The surface this binder covers is a glycine-rich loop and the helices beside it, where acidic side chains surround a small hydrophobic patch. It belongs to the G domain of the GTPase Obg from Caldicellulosiruptor saccharolyticus, and the binder is an 80-residue helical miniprotein.

Target sequence: ADVGLIGYPNVGKSTFLSVATNARPEIANYPFTTKYPNLGIVYISEGESFVLADIPGLIEGASEGAGLGHQFLRHVERTKVLIHIVDVSGSEGREPVEDFIKINEELKKYSPELAQKPQIVAANKMDLPDAQAYFELFKEEIEKMGYEVYPISAATGMGIREVLKRAYELLK

Starting binder: GFLQRIRELEDLLAKMDKDSKEYRVVQILIDRLWEMLRDLEAAGGTDPAARRSLDNYIRFVRFLIKRTLRKQERERRRRQ

Predicted structure:
Amino acid sequence: ADVGLIGYPNVGKSTFLSVATNARPEIANYPFTTKYPNLGIVYISEGESFVLADIPGLIEGASEGAGLGHQFLRHVERTKVLIHIVDVSGSEGREPVEDFIKINEELKKYSPELAQKPQIVAANKMDLPDAQAYFELFKEEIEKMGYEVYPISAATGMGIREVLKRAYELLK
Amino acid sequence: GFLQRIRELEDLLAKMDKDSKEYRVVQILIDRLWEMLRDLEAAGGTDPAARRSLDNYIRFVRFLIKRTLRKQERERRRRQ
């Protein structure tokens, strides 16, 4: 994969992947849907595209996949840019800055090389009032750590294209 | 109960720097918790999904306050 999604369960990764790859679903997902359901192609514009993957999904698939584990792990290892989706609404009862820190700690334990890749932070569920109220605090903390933060709503599609375009810029 | 847990959050808020952005945000979030409690009680107090949601948001606000208090204490020490 060119770009990898990371984040906790229920933060909106699968919805993000679906929205990001739905522009050309019959072409973009055919080879990956039959063999790699956690992969898709994102089309930015004509002649500009990249492969997007759900990194935790691929890692889980490698442990479960009868004989496909090395192929899944190679997709993870080829990842050049990360999109970290964080639920900033508090709806799961967790603190989003702590979630961000913990995911990066676990990523570093899994693959120090992957943990050092460029990482864009997508603050999801901005359609919810608590996310709107809290976002400025989250953004300030994450930017102080050196990361770009984008407000998005995977459920409505808001902000997703900006994140995808930025990920593509970092690939080039 | 929920009432006591939200009152505990207000006690914790009182320890935060009142001039900080964090204080203002937490106050807004606590006001919303009171609204959620009122709505839950008006509906009979027993809806499991509403109770779980309120429990989650109380936990979130508590973690936010605790993290903020640690940050403000660290900043105070560095200025001394």
């Amino acid at each position: 994969a060119d770009v990898g999604l990371i984040g906790y369960p229920n933060v909106g990764k699968s919805t993000f992947l679906s929205v990001a790859t739905n522009a050309r679903p019959e072409i973009a997902n055919y080879p990956f849907t039959t063999k790699y359901p956690n992969l898709g192609i994102v089309y930015i514009s004509e002649g500009e595209s990249f492969v997007l993957a759900d990194i935790p999904g691929l890692i889980e698939g490698a442990s479960e996949g009868a004989g496909l584990g090395h192929q899944f792990l190679r997709h993870v290892e080829r990842t050049k840019v990360l999109i970290h989706i964080v639920d900033v609404s508090g709806s799961e009862g967790r603190e989003p800055v702590e979630d961000f820190i913990k995911i990066n700690e676990e990523l570093k334990k899994y693959s120090p090389e992957l943990a050092q890749k460029p990482q864009i932070v997508a603050a999801n569920k901005m359609d919810l009032p608590d996310a709107q109220a809290y976002f400025e605090l989250f953004k300030e903390e994450i930017e102080k750590m050196g990361y770009e933060v984008y407000p998005i709503s995977a459920a409505t599609g808001m902000g997703i294209r900006e994140v995808l375009k930025r990920a593509y810029e970092l690939l080039k | 109960g929920f009432l006591q847990r939200i009152r505990e959050l207000e006690d914790l808020l009182a320890k935060m720097d009142k001039d900080s952005k964090e204080y203002r945000v937490v106050q807004i979030l606590i006001d919303r918790l009171w609204e959620m409690l009122r709505d839950l009680e008006a509906a009979g107090g027993t809806d499991p999904a509403a109770r779980r949601s309120l429990d989650n948001y109380i936990r979130f606000v508590r973690f936010l306050i605790k993290r903020t208090l640690r940050k403000q204490e660290r900043e105070r020490r560095r200025r001394q």

The binder's second helix lies along the target from Pro129 to Glu141. Its third helix follows the target loop from Gly90 to Glu95 and reaches across to Tyr134 and Glu141. Each variant is made from, and compared with, the template, meaning the best design so far. All structures and changes in binding described here come from computer prediction, with no laboratory measurement.

## Variant 1: R32F

Q: What does R32F do to the starting binder?

A: Predicted affinity is much lower. Arg32, on the binder's second helix, rests against target Pro129 and Asp130 and forms a salt bridge with the aspartate. With phenylalanine there, the binder cannot be placed reliably, plausibly because an uncharged ring cannot pair with the acid.

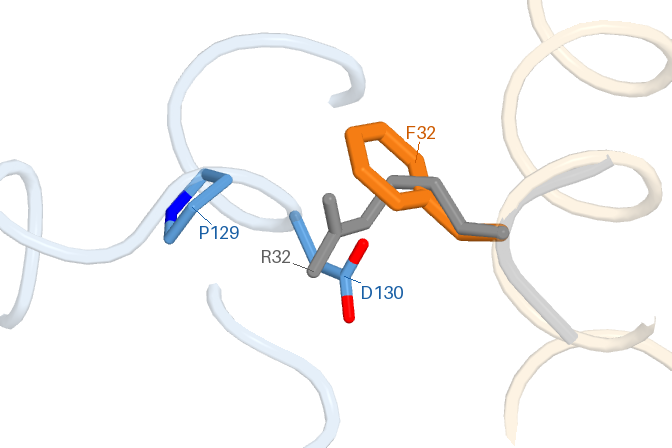
R32F is overlaid on the template's pose, with the old side chain in gray, the new one in orange, and target Pro129 and Asp130 in blue. Only one of the repeated predictions is pictured each time, with dashes for its possible hydrogen bonds; a bond that most other predictions lack is treated as absent in the text.

## Variant 2: E35Q and F63L

Q: How do E35Q and F63L fare together?

A: The pair is predicted to boost binding. Binder position 35, on the second helix, has no consistent contact with the target before or after. On the third helix, Phe63 touches target Glu95, while Leu63 touches Arg94 as well. Leucine may fit the loop better, though neither swap is tested alone. Both enter the template.

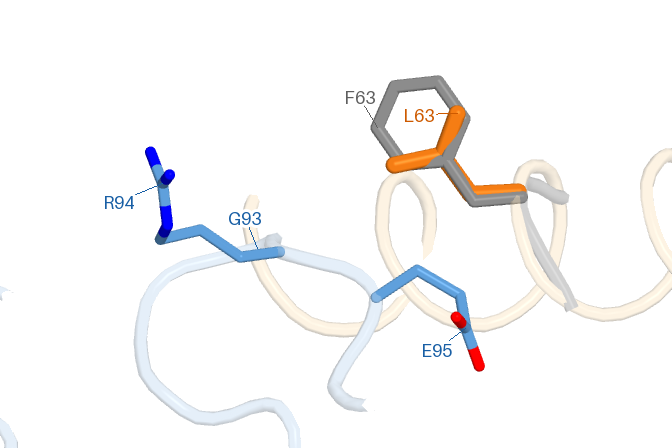
F63L is shown beside target Gly93, Arg94 and Glu95.

## Variant 3: R32F and Y57R

Q: What happens when R32F is combined with Y57R?

A: This variant is predicted to bind far more weakly. In the template, binder Arg32 pairs with target Asp130, and third-helix Tyr57 lies against target Gly90, Ser91 and Asp130. After the swaps the binder shifts: its Phe32 meets target Pro37 and Phe72, its Arg57 hydrogen-bonds to the backbone of target Tyr36, and its Leu63 leaves target Arg94. The move suggests that the original site has lost an anchor.

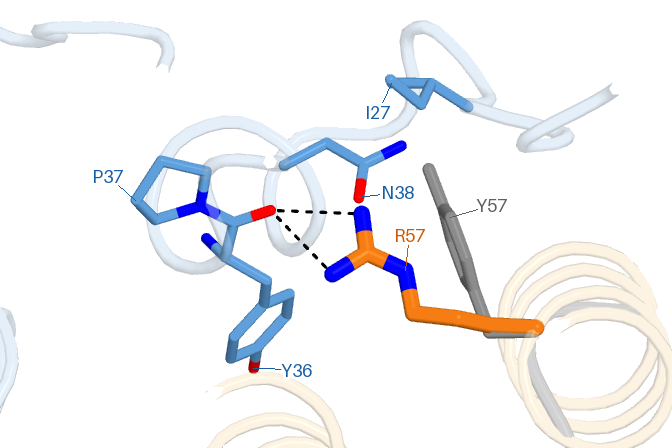
Y57R appears near target Tyr36, Pro37 and Asn38, with the old binder overlaid on the new pose.

## Variant 4: R59K and F60D

Q: What is the effect of R59K with F60D?

A: Predicted affinity is far lower, and no dependable pose emerges. On the template's third helix, Arg59 touches target Gly93, while Phe60 nestles among target Gly90, Gly93, Pro96 and Tyr134. Lysine keeps the positive charge, whereas aspartate replaces a broad ring with an acid on an already acidic surface. F60D is the likelier cause, although this variant cannot separate the two.

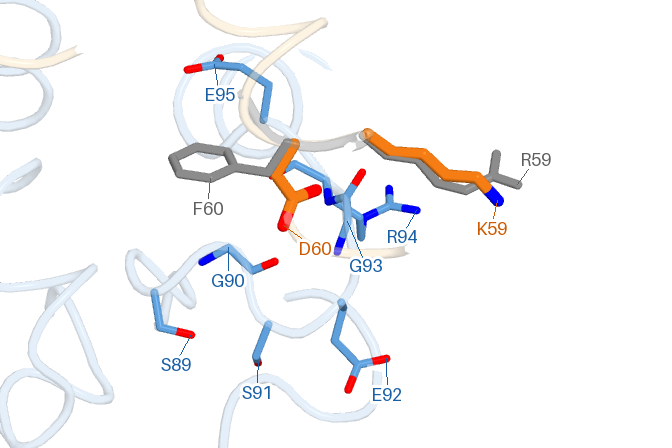
F60D and R59K are overlaid on the template's pose along the target loop from Ser89 to Glu95.

## Variant 5: V25A

Q: How does the design respond to V25A?

A: The swap is predicted to diminish binding. Binder Val25, on the second helix, leans on target Leu137, and alanine still reaches it. The smaller side chain probably covers less of that hydrophobic partner.

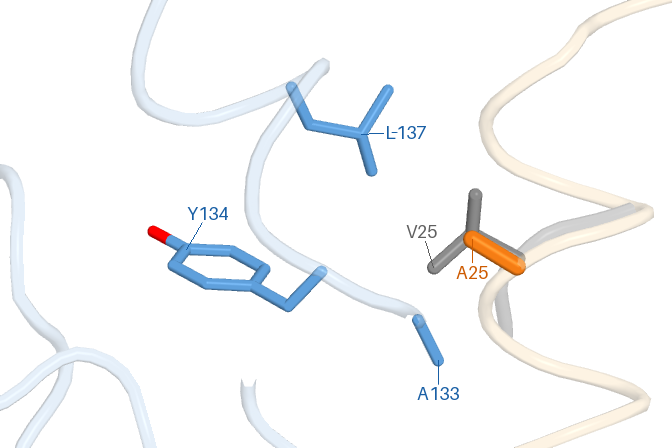
V25A is shown with target Ala133, Tyr134 and Leu137.

## Variant 6: K21N and R32L

Q: What comes of pairing K21N with R32L?

A: The variant is predicted to bind much more weakly, with no reliable placement on the target. Lys21, on the binder's second helix, normally touches target Leu137 and pairs with Glu140. Binder Arg32 pairs with target Asp130 and hydrogen-bonds to the backbone of Pro129. Both replacements are neutral, so the helix presumably loses a salt bridge at each end of its contact strip.

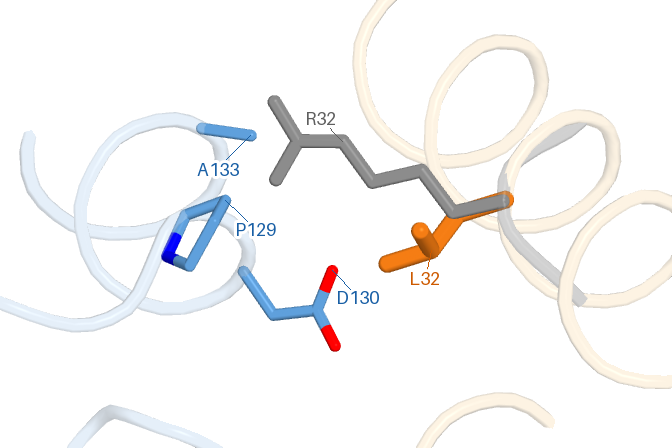
R32L is superimposed on the template's pose near target Pro129, Asp130 and Ala133.

## Variant 7: L64K

Q: What does L64K do?

A: It is predicted to diminish binding sharply, leaving the pose uncertain. Binder Leu64, on the third helix, sits against the ring of target Tyr134. Although the wider surface is acidic, this spot is hydrophobic, and burying a lysine charge here is probably costly.

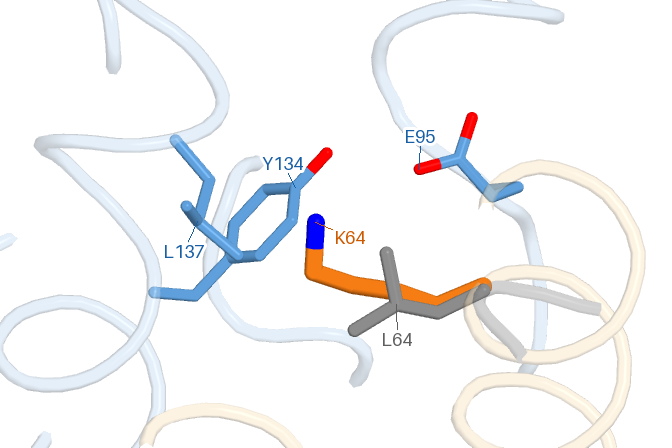
L64K is overlaid on the template's pose beside target Glu95, Tyr134 and Leu137.

## Variant 8: K21I and L64Q

Q: How about K21I together with L64Q?

A: Predicted affinity is much lower, and the binder finds no convincing position. Isoleucine cannot keep binder Lys21's salt bridge to target Glu140, and glutamine puts a polar amide where binder Leu64 meets target Tyr134. Either mismatch, or both, could be responsible.

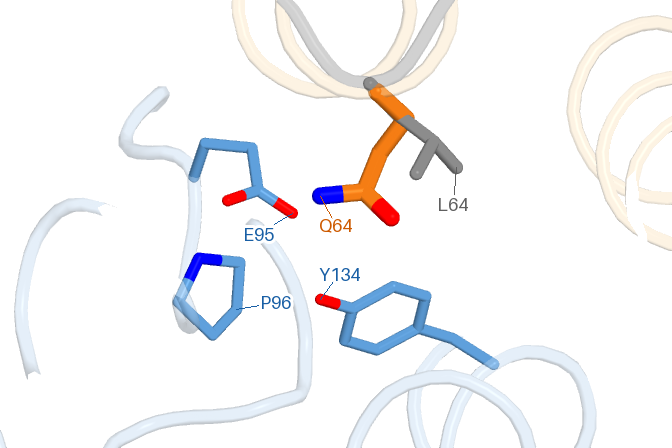
L64Q is superimposed on the template's pose near target Glu95, Pro96 and Tyr134.

## Variant 9: L29K

Q: What follows from L29K?

A: The design is predicted to bind far more weakly. Binder Leu29, on the second helix, touches target Asp130, so lysine might seem a natural partner, yet no trustworthy pose results. The position may need leucine's compact, nonpolar shape more than it needs a charge.

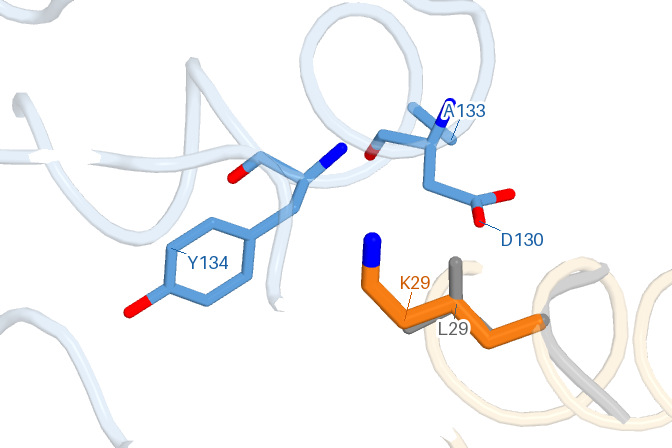
L29K is overlaid on the template's pose with target Asp130, Ala133 and Tyr134.

## Variant 10: R32V and L64M

Q: What do R32V and L64M do together?

A: They are predicted to diminish binding greatly, and the pose is unresolved. Valine cannot reproduce binder Arg32's salt bridge to target Asp130 or its hydrogen bond to Pro129. Methionine keeps binder position 64 hydrophobic for target Tyr134 and looks the milder swap, but its separate effect is unknown.

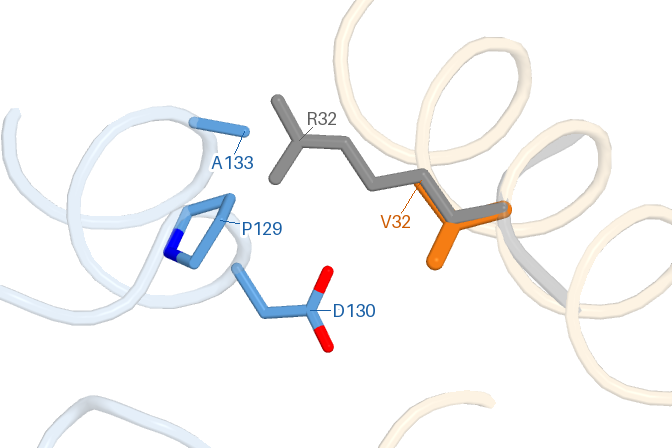
R32V is superimposed on the template's pose beside target Pro129, Asp130 and Ala133.

## Variant 11: L29Y

Q: How does L29Y compare with the template?

A: Predicted affinity is lower. Binder Tyr29 lies against target Tyr134 in place of leucine's contact with Asp130, and binder Val25 gains a contact with target Ala133. The larger ring seems to be accommodated, but less comfortably than leucine.

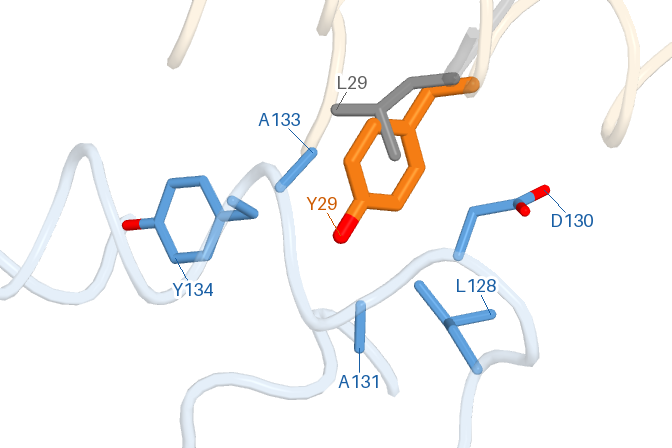
L29Y is shown among target Asp130, Ala133 and Tyr134.

## Variant 12: F60I

Q: What is the result of F60I?

A: This variant is predicted to bind much more weakly and has no well-defined pose. Binder Phe60 spans target Gly90, Gly93, Pro96 and Tyr134. Glycines leave the backbone exposed for a flat ring to lie on, and branched isoleucine, though also hydrophobic, probably cannot match that fit.

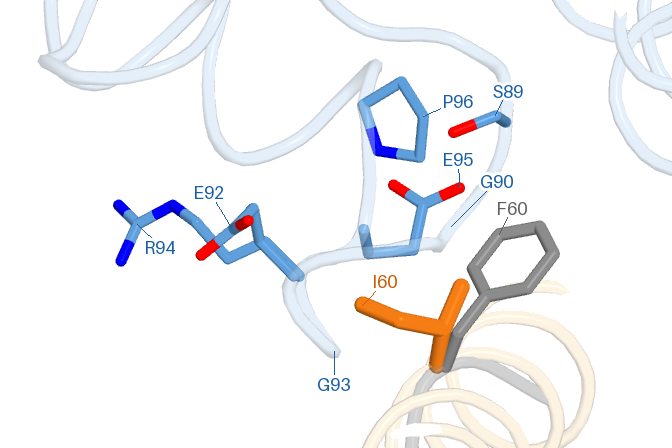
F60I is overlaid on the template's pose near target Gly90, Gly93 and Pro96.

## Variant 13: L29Y and Y57R

Q: What happens with L29Y and Y57R combined?

A: Predicted affinity is far lower. Binder Tyr29 hydrogen-bonds to the backbone of target Asp130 and touches Ala133. Binder Arg57 gains a salt bridge to target Asp130 and a hydrogen bond to the Ser89 backbone, but gives up tyrosine's contacts with Gly90 and Ser91. Binder Asn56 also stops resting against target Ser91, while binder Phe60 picks up target Glu95. Looser packing on the loop may matter, but the contacts do not readily explain so large a drop.

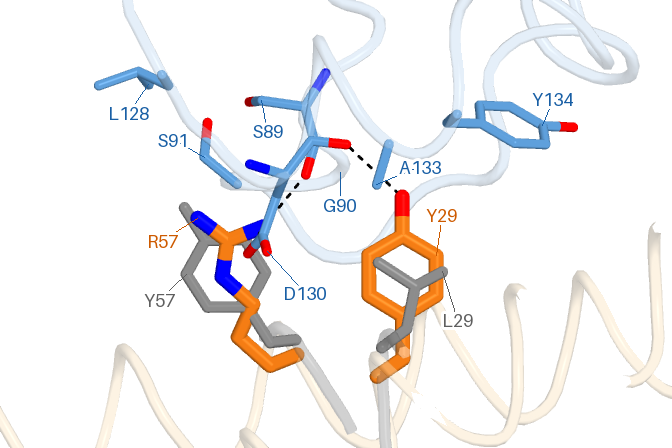
Y57R and L29Y appear with target Ser89, Gly90, Ser91, Asp130 and Ala133.

## Variant 14: Y57K

Q: What does Y57K do?

A: The variant is predicted to bind much more tightly. Binder Lys57 keeps tyrosine's contacts with target Gly90 and Ser91, and adds a hydrogen bond to the Ser89 backbone and a salt bridge to Asp130. Arginine makes the same polar links in variant 13 without that packing, so the slimmer lysine may suit the space better, although arginine is never tested alone. Y57K joins E35Q and F63L in the template.

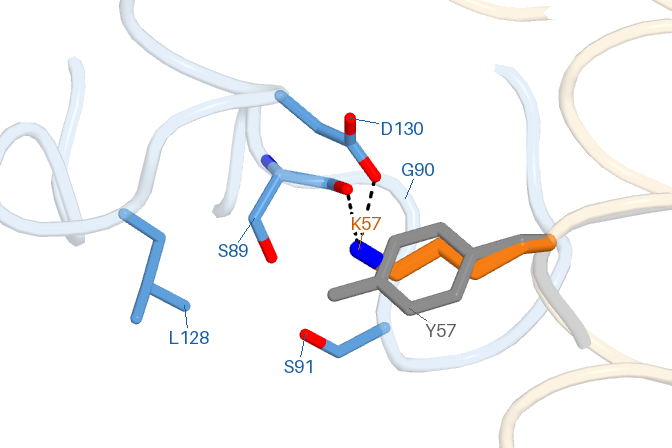
Y57K is shown with target Ser89, Gly90, Ser91 and Asp130.

## Variant 15: R67Q

Q: How does the new template respond to R67Q?

A: The swap is predicted to diminish binding. Binder Arg67, on the third helix, lies against target Val97 and forms a salt bridge with Glu141. Glutamine only grazes target Glu95, Val97 and Glu98, suggesting that both reach and charge count here.

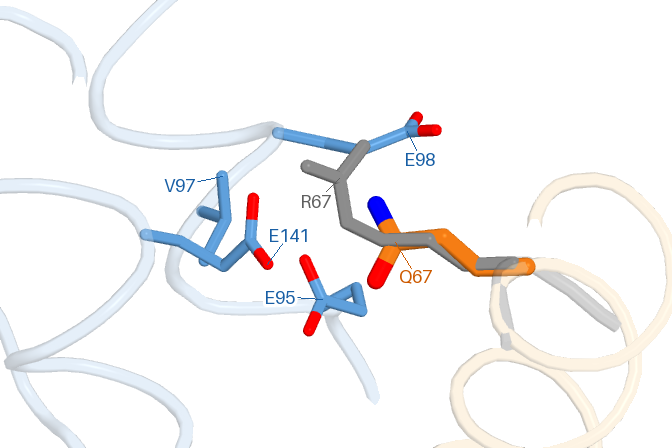
R67Q appears beside target Glu95, Val97, Glu98 and Glu141.

## Variant 16: R32F

Q: What does R32F do with binder Lys57 in place?

A: Predicted affinity is again much lower, with no reliable pose. In the template, binder Arg32 and Lys57 both pair with target Asp130. Lysine's salt bridge apparently cannot stand in for the arginine, which also covers target Pro129.

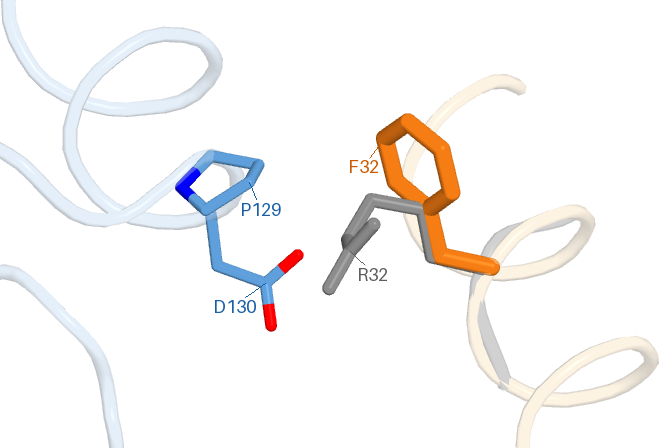
R32F is superimposed on the template's pose next to target Pro129 and Asp130.

## Variant 17: R67Y

Q: What is the effect of R67Y?

A: The design is predicted to bind more weakly. Binder Tyr67 keeps the contact with target Val97, and both touches and hydrogen-bonds to Glu141. Tyrosine has the reach, but like glutamine it is neutral, which points to the lost salt bridge as the cause.

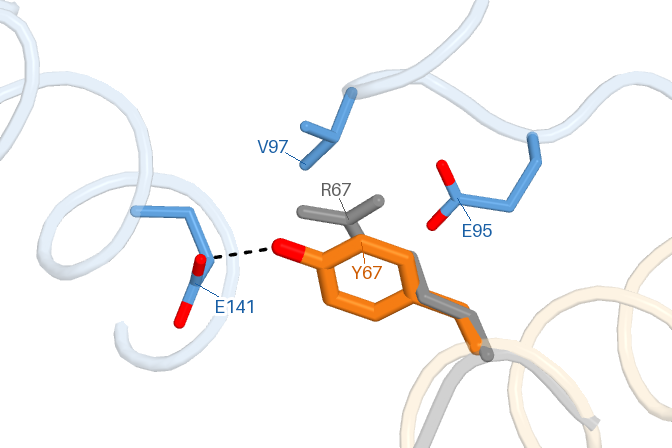
R67Y is shown with target Glu95, Val97 and Glu141.

## What the target wants

The best design is variant 14, carrying E35Q, F63L and Y57K. Its interface is modelled with confidence, and its predicted affinity is much higher than the starting binder's.

Final sequence: GFLQRIRELEDLLAKMDKDSKEYRVVQILIDRLWQMLRDLEAAGGTDPAARRSLDNKIRFVRLLIKRTLRKQERERRRRQ

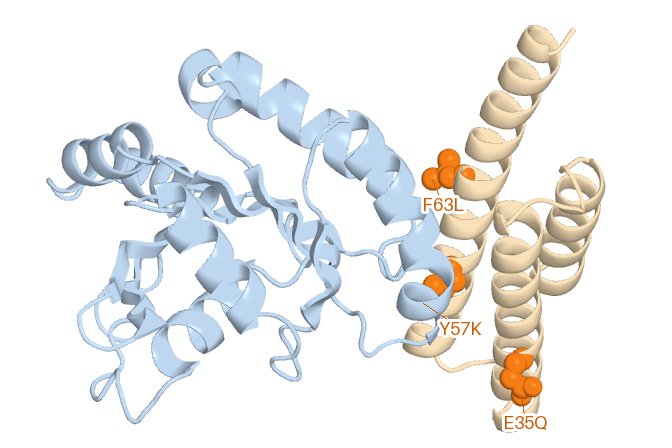
The final complex shows the target in pale blue and the binder in pale orange, with the E35Q, Y57K and F63L side chains as orange spheres.

The predictions favor a hydrophobic center flanked by well-placed positive charges. At the center, the binder does best with aromatic Phe60 against the target's glycine-rich loop, Leu64 on target Tyr134, Val25 on target Leu137, and Leu29 beside target Asp130. Binder Leu63 adds contact with the loop, though its predicted benefit is seen only alongside Gln35.

Around that center, the predictions favor binder Arg32 and Lys57 paired with target Asp130, and binder Arg67 with target Glu141. Binder Lys21 pairs with target Glu140, but its own contribution is not isolated. The swaps to avoid are those that neutralize these salt bridges, shrink the central side chains, put a bulky ring at binder position 29, or bring charge into the hydrophobic contacts. Even on this acidic surface, an added positive charge is predicted to help only where it reaches an acid and preserves the packing around it.